# A nanobody against an SbsA Ig-like domain

Target, an SbsA Ig-like domain-containing protein from Chloroflexota: MARNQVTPTSGLSTSENSETATFTVALATVPEFAVDVAITSLDVTEGLVRIPSGTSASSLTLSFAADISALTPQTVVVAGQSYDVGTEPAGTVYTVQVGSVSSSDTGYAAIDPDNIVATNLDFP

Starting nanobody (VHH): EVQLQASGGGFVQPGGSLRLSCAASGYTLKYMSVGWFRQAPGKEREFVSAIGFKGSGSTYYADSVKGRFTISRDNSKNTVYLQMNSLRAEDTATYYCAPISERYLGNPNVKPKYWGQGTQVTVSS

In silico complex, binder last:
């Protein structure tokens, strides 16, 4: 059955002091065509996303080839952000969305997005 | 860090109008609260207006601009606007927009960490 395997989907903790968290995405099956999975922060002042060697951004795309390598997890780094000085309460929950999915593989193109729950700690 | 760029400033007579634009390259403003701030020579930077992104997008204004300025968002153009009407000499300043956390949206004392370049608004006869 076509689906993303996202691990973990909750309990991620980032901080305004530049602490990061990670999750992985893999495909559950080898797709018939290449699959692109969008990763999007739904609150860019609390967190951004990147691949481990990349630059943080509001969104990125993970690409999976139409072969067995699609089953190998790819890592996404969630980087906590700090945009304000001096008046920040403890911890803010935000969402990183996995999906939409873009592919000629109709099974993968039809899957619903997954939500990743993270907390950005207001920590000195 | 996301830095936002303000534009649309200029010279205008008292009572005139200007519309400022706030844009980001490579980032969507759809999931970002944005604040407008201004700084006149010799004065501290002050809050002008803010707009949220959750729900219908709450708006907030400093008392000195209420009724004259309108903040708005156009996600299709990835831009936040500040419509400034009935301009007065005391509105003369460099205007900046900056990302702010949604949790500080209604707090006029919010102090953004990261600033882009501002745009000069001069109100003079």
């Amino acid at each position: 059955m076509a689906r993303n395997q996202v691990t973990p989907t909750s309990g991620l903790s980032t901080s305004e002091n530049s602490e990061t968290a990670t999750f992985t995405v893999a495909l559950a099956t080898v797709p018939e065509f290449a699959v692109d999975v969008a990763i999007t922060s739904l609150d860019v002042t609390e967190g951004l996303v990147r691949i481990p060697s990349g630059t943080s951004a509001s969104s990125l795309t993970l690409s999976f080839a139409a072969d067995i390598s699609a089953l190998t997890p790819q890592t996404v780094v969630v980087a906590g952000q700090s945009y304000d000085v001096g008046t920040e309460p403890a911890g803010t929950v935000y969402t990183v969305q996995v999906g939409s999915v873009s592919s000629s593989d109709t099974g993968y193109a039809a899957i619903d997005p997954d939500n990743i729950v993270a907390t950005n700690l207001d920590f000195p | 860090e996301v830095q936002l760029q303000a534009s649309g400033g200029g010279f205008v007579q008292p009572g005139g109008s200007l519309r400022l634009s706030c844009a980001a390259s490579g980032y969507t403003l759809k999931y970002m609260s944005v604040g407008w701030f201004r700084q006149a020579p010799g004065k501290e930077r002050e809050f002008v207006s803010a707009i949220g992104f959750k729900g219908s997008g709450s708006t907030y204004y400093a008392d000195s601009v209420k009724g004259r300025f309108t903040i708005s968002r156009d996600n299709s153009k990835n831009t936040v606007y500040l419509q400034m009407n009935s301009l007065r000499a005391e509105d003369t300043a460099t205007y900046y927009c900056a990302p702010i956390s949604e949790r500080y949206l209604g707090n006029p004392n919010v102090k953004p960490k990261y600033w882009g370049q501002g745009t000069q608004v001069t109100v003079s006869s």

The site combined strand and loop residues of the target, chiefly the stretches Thr40 to Leu48 and Gln81 to Glu88, with Glu16, Ala57, Ser58, Thr92 and Asn120. Numbering runs sequentially along each chain and follows no antibody scheme.

All structures and binding effects here were predictions from scored models, and none was measured. Each round altered the baseline, the best design up to that point. The starting nanobody could not be placed on the target with confidence.

## The binder's CDR loops

Round 1 changed lysine 113 to tryptophan in CDR3 and scored below the baseline. A flexible, positive side chain became a bulky aromatic one, but neither version had a reliable pose from which to read a cause.

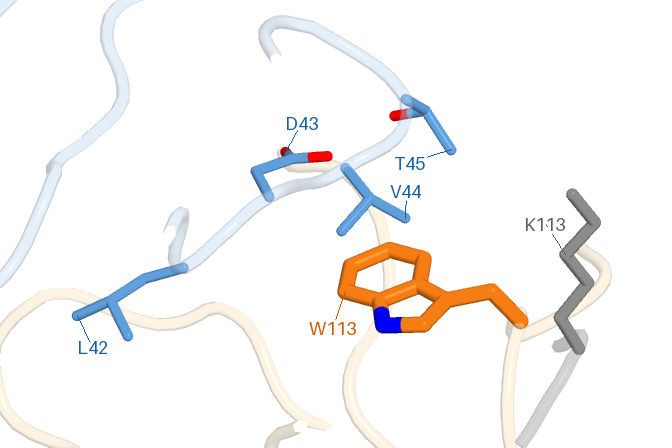
Lysine 113 to tryptophan near target Leu42 to Thr45, with the old binder laid onto the new pose, the old side chain gray, the new one orange and target residues blue. These views use one predicted model apiece and draw its polar contacts as dashes; some don't hold up in repeat predictions, and the text doesn't count them.

Round 2 combined phenylalanine 53 to asparagine in CDR2 with serine 101 to tyrosine and valine 110 to lysine in CDR3. The modelled interface deteriorated. Placement remained uncertain, and no single replacement could be blamed.

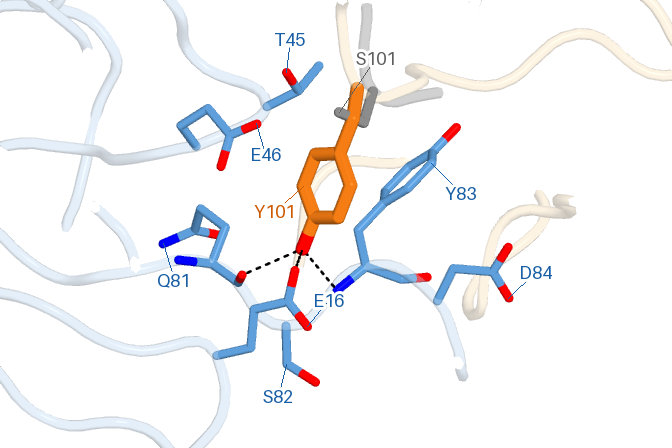
Serine 101 to tyrosine, with target Glu16, Glu46, Tyr83 and Asp84.

In round 3, tyrosine 31 to methionine (CDR1), phenylalanine 53 to tyrosine (CDR2) and arginine 103 to glycine (CDR3) were together inferior by the score. The binder gave up an aromatic ring and a positive charge without finding a dependable pose.

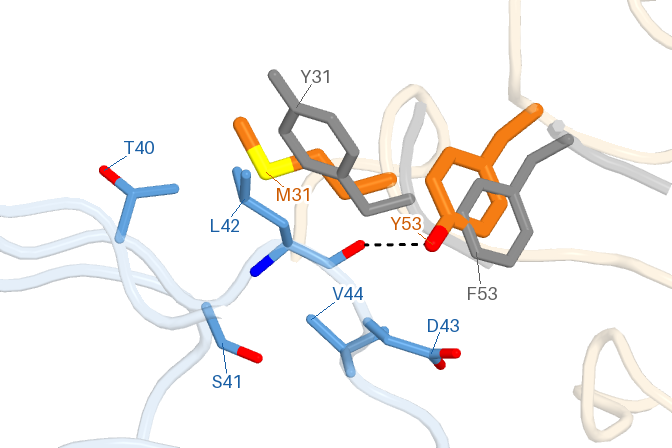
Tyrosine 31 to methionine and phenylalanine 53 to tyrosine, with target Thr40 to Val44.

Round 4 made the CDR3 replacements arginine 103 to isoleucine, asparagine 107 to tryptophan and tyrosine 114 to methionine, and scored below the baseline. The more hydrophobic loop still had no settled position on the target.

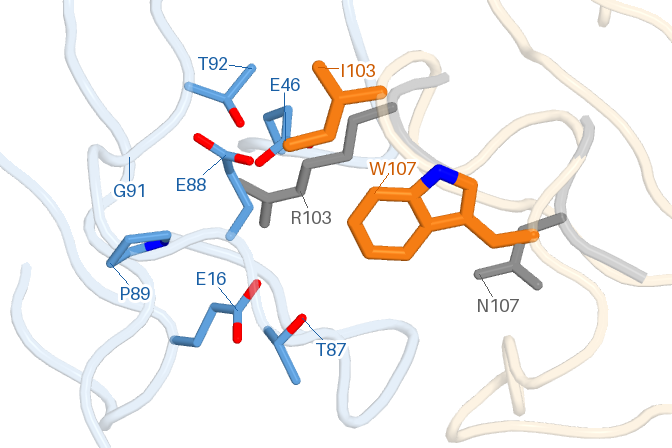
Arginine 103 to isoleucine and asparagine 107 to tryptophan, with target Glu16, Glu46, Glu88 and Thr92.

Round 5, tyrosine 114 to phenylalanine, scored about level with the baseline. The ring, now lacking its hydroxyl, rested against target Tyr83, but that contact brought no clear gain and the replacement was not kept.

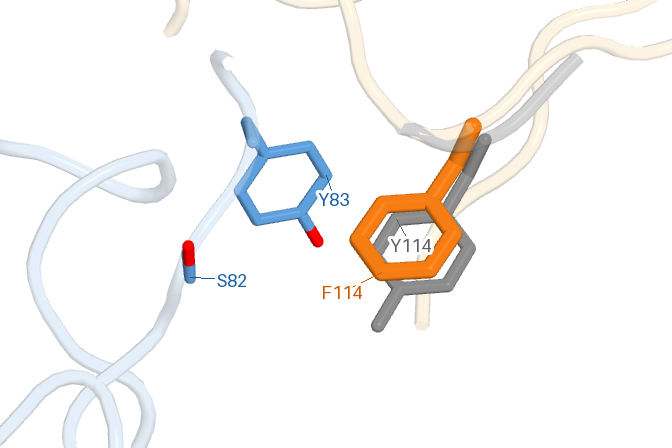
Tyrosine 114 to phenylalanine, with target Ser82 and Tyr83.

With proline 99 to methionine in round 6, the modelled interface deteriorated. Removing proline loosens the backbone, which may have mattered at the base of CDR3, though there were no trustworthy contacts to check.

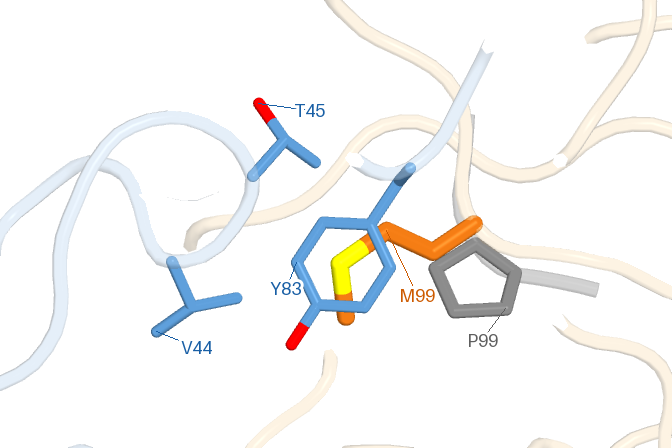
Proline 99 to methionine, with target Val44, Thr45 and Tyr83.

Round 7 changed asparagine 107 to threonine and left the score essentially unchanged. The new small polar side chain made no lasting contact with the target, and the starting design remained the baseline.

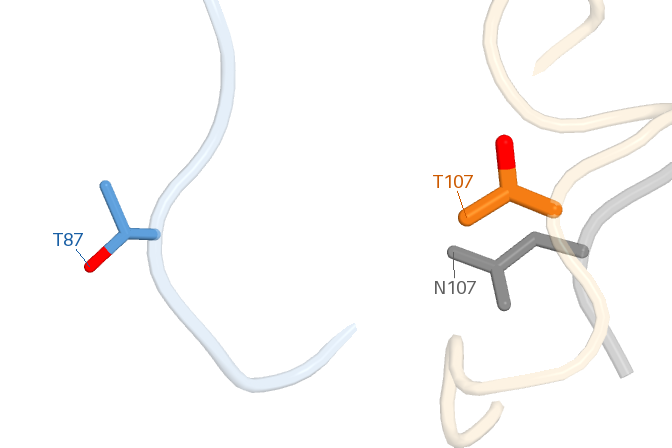
Asparagine 107 to threonine, with target Thr87.

Round 8 joined tyrosine 31 to methionine and methionine 32 to leucine in CDR1 with isoleucine 100 to asparagine in CDR3. The variant was inferior by the score. Its pose was too uncertain to explain why.

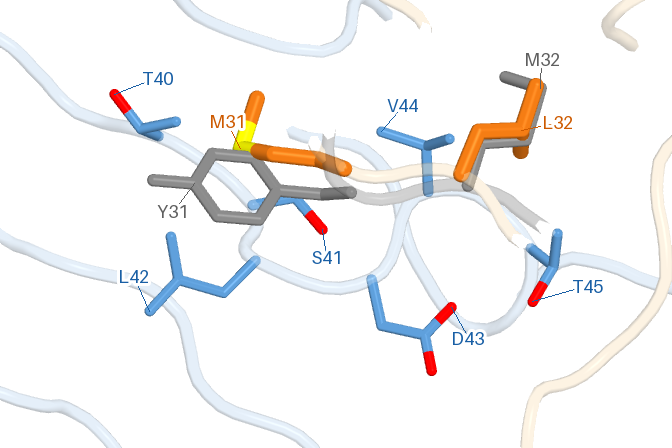
Tyrosine 31 to methionine and methionine 32 to leucine, with target Thr40 to Thr45.

In round 9, serine 101 to lysine improved the modelled interface and became the baseline. Where the serine design had lacked a reliable pose, binder Lys101 formed salt bridges with target Glu16 and Glu46 and lay against Glu46, Tyr83 and Asp84. A long side chain with a positive tip suited this acidic patch and probably helped fix the binder's orientation. The neutral tyrosine of round 2, tried alongside other replacements, could not have formed those bridges.

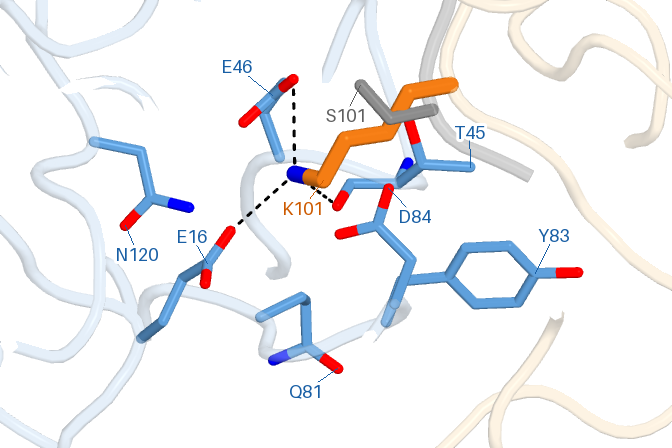
Serine 101 to lysine, with target Glu16, Glu46, Tyr83 and Asp84.

## Around target Leu42, Glu46 and Tyr83

Round 10 combined tyrosine 27 to leucine and tyrosine 31 to asparagine in CDR1 with tyrosine 104 to tryptophan in CDR3, and scored below the new baseline. Binder Tyr27 had packed against target Leu48 and Ala57, and binder Tyr104 against Asp84. Binder Tyr31 had covered target Thr40 and Leu42 while forming a backbone hydrogen bond with Val44. The variant could no longer be placed reliably. Losing the ring at 31 was a plausible contributor, consistent with rounds 3 and 8, but was never tested alone.

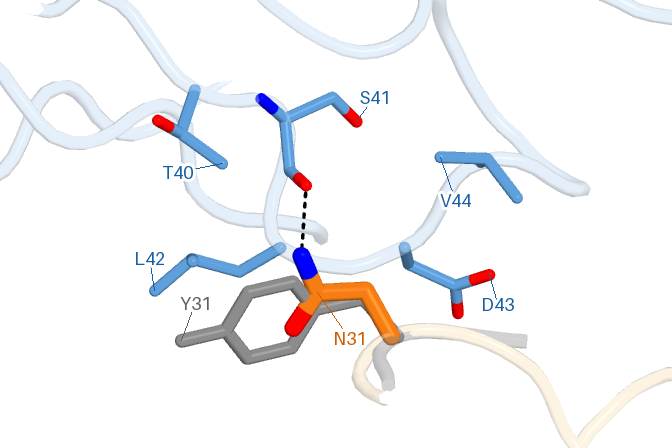
Tyrosine 31 to asparagine, with target Thr40, Leu42 and Val44.

Round 11 changed lysine 54 to glycine in CDR2, with proline 99 to threonine and arginine 103 to glutamine in CDR3. The modelled interface deteriorated sharply. Binder Lys54 had only grazed target Asp43, whereas Pro99 had packed against target Tyr83 and hydrogen-bonded to it through the backbone. Binder Arg103 had formed salt bridges with target Glu46 and Glu88 and a hydrogen bond with Thr92. Glutamine cannot supply that charge, which may partly explain why the pose became uncertain.

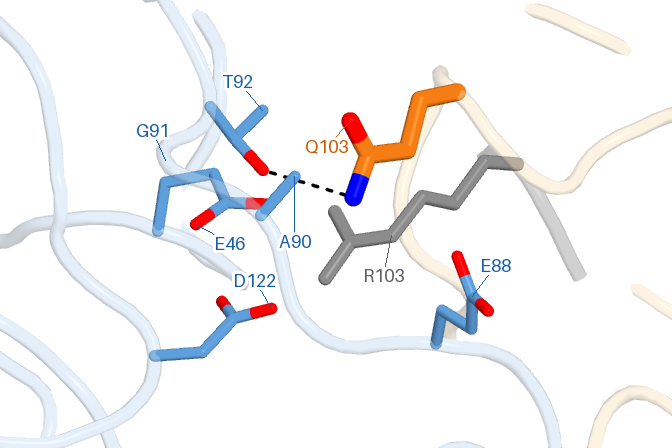
Arginine 103 to glutamine, with target Glu46, Glu88 and Thr92.

In round 12, glycine 26 to serine and methionine 32 to valine in CDR1, together with tyrosine 114 to asparagine, scored far below the baseline. Binder Gly26 and Tyr114 had merely brushed target Ser58 and Ser82, respectively, while Met32 had packed against target Val44. The shorter valine may have failed to reach, but with no dependable pose the cause stayed open.

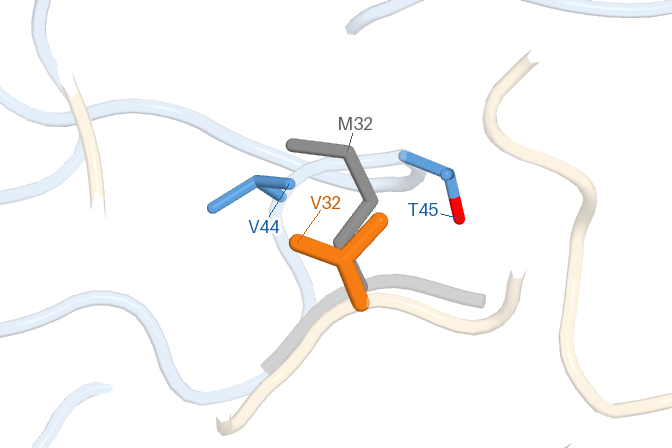
Methionine 32 to valine, with target Val44 and Thr45.

Round 13, lysine 101 to histidine, was inferior by the score. The histidine lay against target Thr45 and Glu46 and hydrogen-bonded to Glu46, but lysine's salt bridges with Glu16 and Glu46 were gone. Binder Arg103 picked up a salt bridge with target Glu16 and packing against Pro89, and binder Val2 gained a backbone hydrogen bond to target Tyr83. These gains did not compensate, suggesting that a shorter, mostly neutral side chain served position 101 less well.

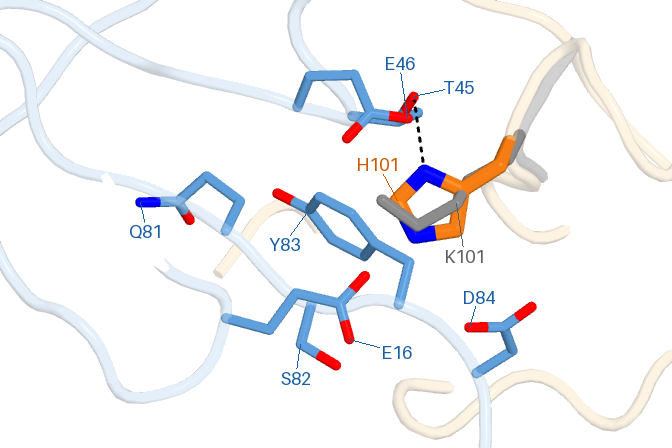
Lysine 101 to histidine, with target Glu16, Thr45, Glu46 and Tyr83.

## The rim and the target's Asp84 loop

Serine 56 to aspartate, in CDR2, made little difference to the score in round 14. Neither residue held a contact with the target, which probably explained why the negative charge was tolerated. Binder Val2 again gained its backbone hydrogen bond to target Tyr83, but the baseline stood.

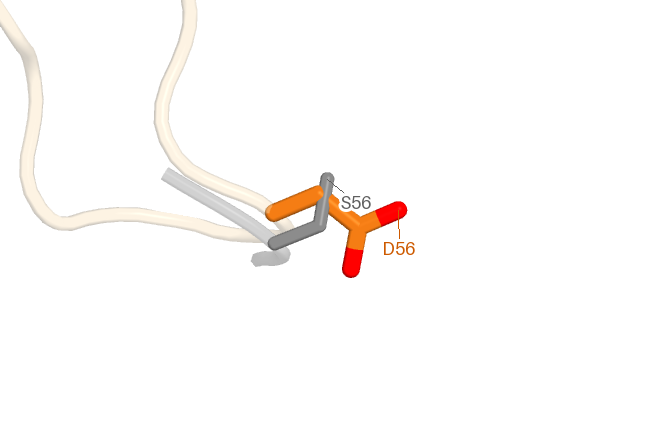
Serine 56 to aspartate, with no target residue near enough to draw.

Round 15 brought together tyrosine 27 to asparagine in CDR1 and the CDR3 replacements tyrosine 104 to arginine and proline 112 to leucine. It was superior by the score, and all were carried forward. Binder Arg104 kept tyrosine's packing against target Asp84 and added a salt bridge to it. Binder Asn27 gave up packing against target Leu48 and Ala57 and only skimmed Ser58. Binder Leu112 lightly touched target Tyr83, as proline had, and also Asp84.

Elsewhere, binder Val2, Thr28 and Tyr31 gained packing against target Val44, Ser58 and Ser41, respectively. The new charge pair was an attractive explanation, but no variant isolated it.

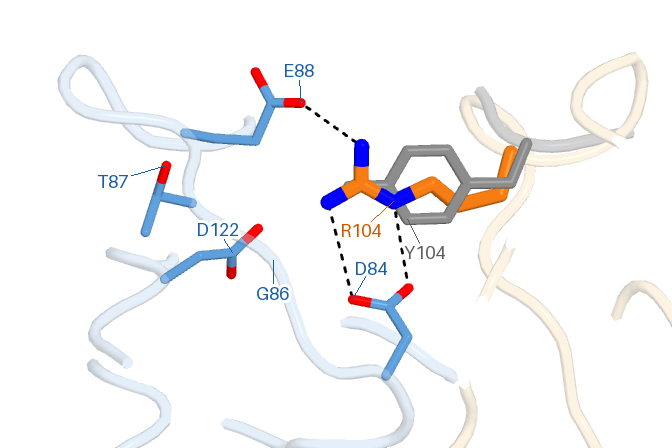
Tyrosine 104 to arginine, with target Asp84, Gly86 and Glu88.

Round 16 changed tyrosine 114 to lysine, scored far above the baseline and replaced it. The tyrosine had only grazed target Ser82, and the lysine made no steady contact at all. Binder Asn27 now packed against target Ser58 and hydrogen-bonded to its side chain and backbone. Packing was lost between binder Thr28 and target Ser58, Tyr31 and Ser41, and Lys101 and Asp84.

These shifts did not readily explain so large a gain. Longer-range attraction to the acidic target was one possibility, consistent with the lack of benefit from the neutral phenylalanine, methionine and asparagine variants at 114, although the latter two carried other replacements.

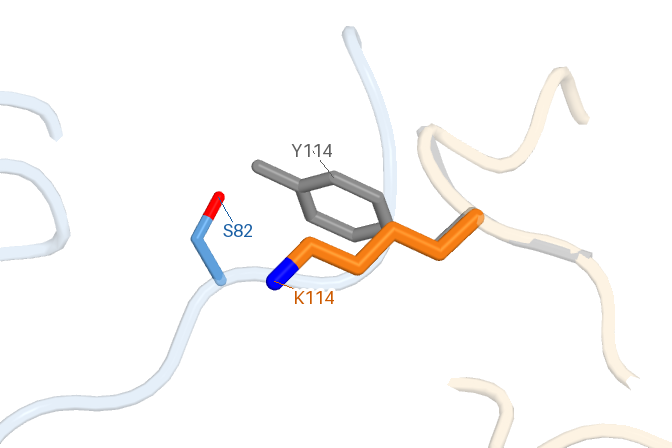
Tyrosine 114 to lysine, with target Ser82.

In round 17, proline 108 to glutamate in CDR3 was markedly inferior by the score. Neither residue contacted the target steadily, so the cause was presumably indirect. The loop may have needed proline's rigidity, or a negative charge may have been unwelcome in the loop facing the target's acidic residues.

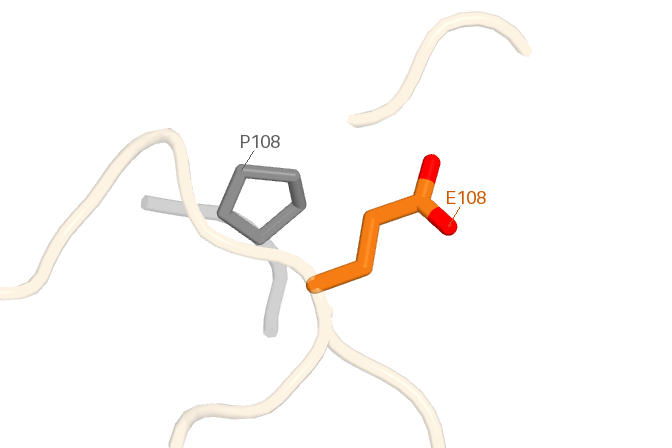
Proline 108 to glutamate, with no target residue near enough to draw.

Round 18 combined proline 99 to glutamate, isoleucine 100 to tryptophan and lysine 111 to arginine, all in CDR3, and the modelled interface deteriorated severely. Binder Pro99 had packed against target Tyr83, Ile100 had just reached target Thr45, and Lys111 had made a backbone hydrogen bond with target Val85. No reliable pose remained. Blame could not be divided, although every variant that replaced Pro99 had scored below its baseline.

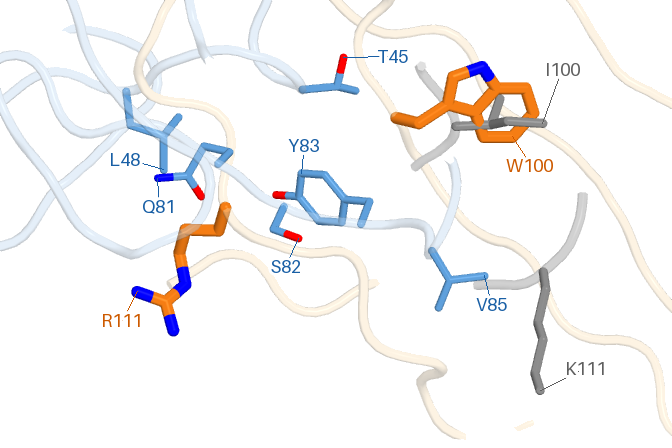
Lysine 111 to arginine and isoleucine 100 to tryptophan, with the variant laid onto the earlier design's pose beside target Thr45, Leu48, Tyr83 and Val85.

## The interface as a whole

The best design came from round 16. It carried serine 101 to lysine, tyrosine 27 to asparagine, tyrosine 104 to arginine, proline 112 to leucine and tyrosine 114 to lysine. It scored far above the start and had a confidently predicted interface.

Its sequence was: EVQLQASGGGFVQPGGSLRLSCAASGNTLKYMSVGWFRQAPGKEREFVSAIGFKGSGSTYYADSVKGRFTISRDNSKNTVYLQMNSLRAEDTATYYCAPIKERRLGNPNVKLKKWGQGTQVTVSS

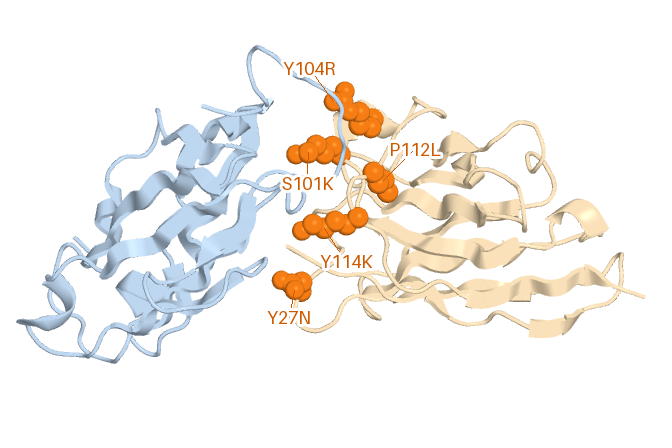
The whole final complex, with the target pale blue, the binder pale orange and side chains that differ from the start as orange spheres.

Above all, the predictions favored long, positive CDR3 side chains facing the target's acidic loops. Binder Lys101 paired with target Glu16 and Glu46, Arg103 with those residues and Glu88, and Arg104 with Asp84. Lysine was also preferred at binder position 114, despite having no steady partner.

Packing and backbone bonds surrounded these charges. Binder Lys111 and Lys113 made backbone hydrogen bonds with target Val85 and Tyr83, respectively, while binder Glu1, Pro99 and Lys113 lay against Tyr83 and Leu112 against Asp84. The target's Thr40 to Leu48 stretch was met by aromatic or hydrophobic binder residues: Tyr31 on Thr40 and Leu42, Phe53 on Leu42 and Asp43, Met32 on Val44, and Val2 on Val44 and Leu48. The small, polar binder Asn27 suited target Ser58.

Single replacements argued against histidine at binder position 101, tryptophan at 113, methionine at 99 and glutamate at 108. On the weaker evidence of combined replacements, the predictions also favored keeping the binder's Tyr31, Met32 and Arg103.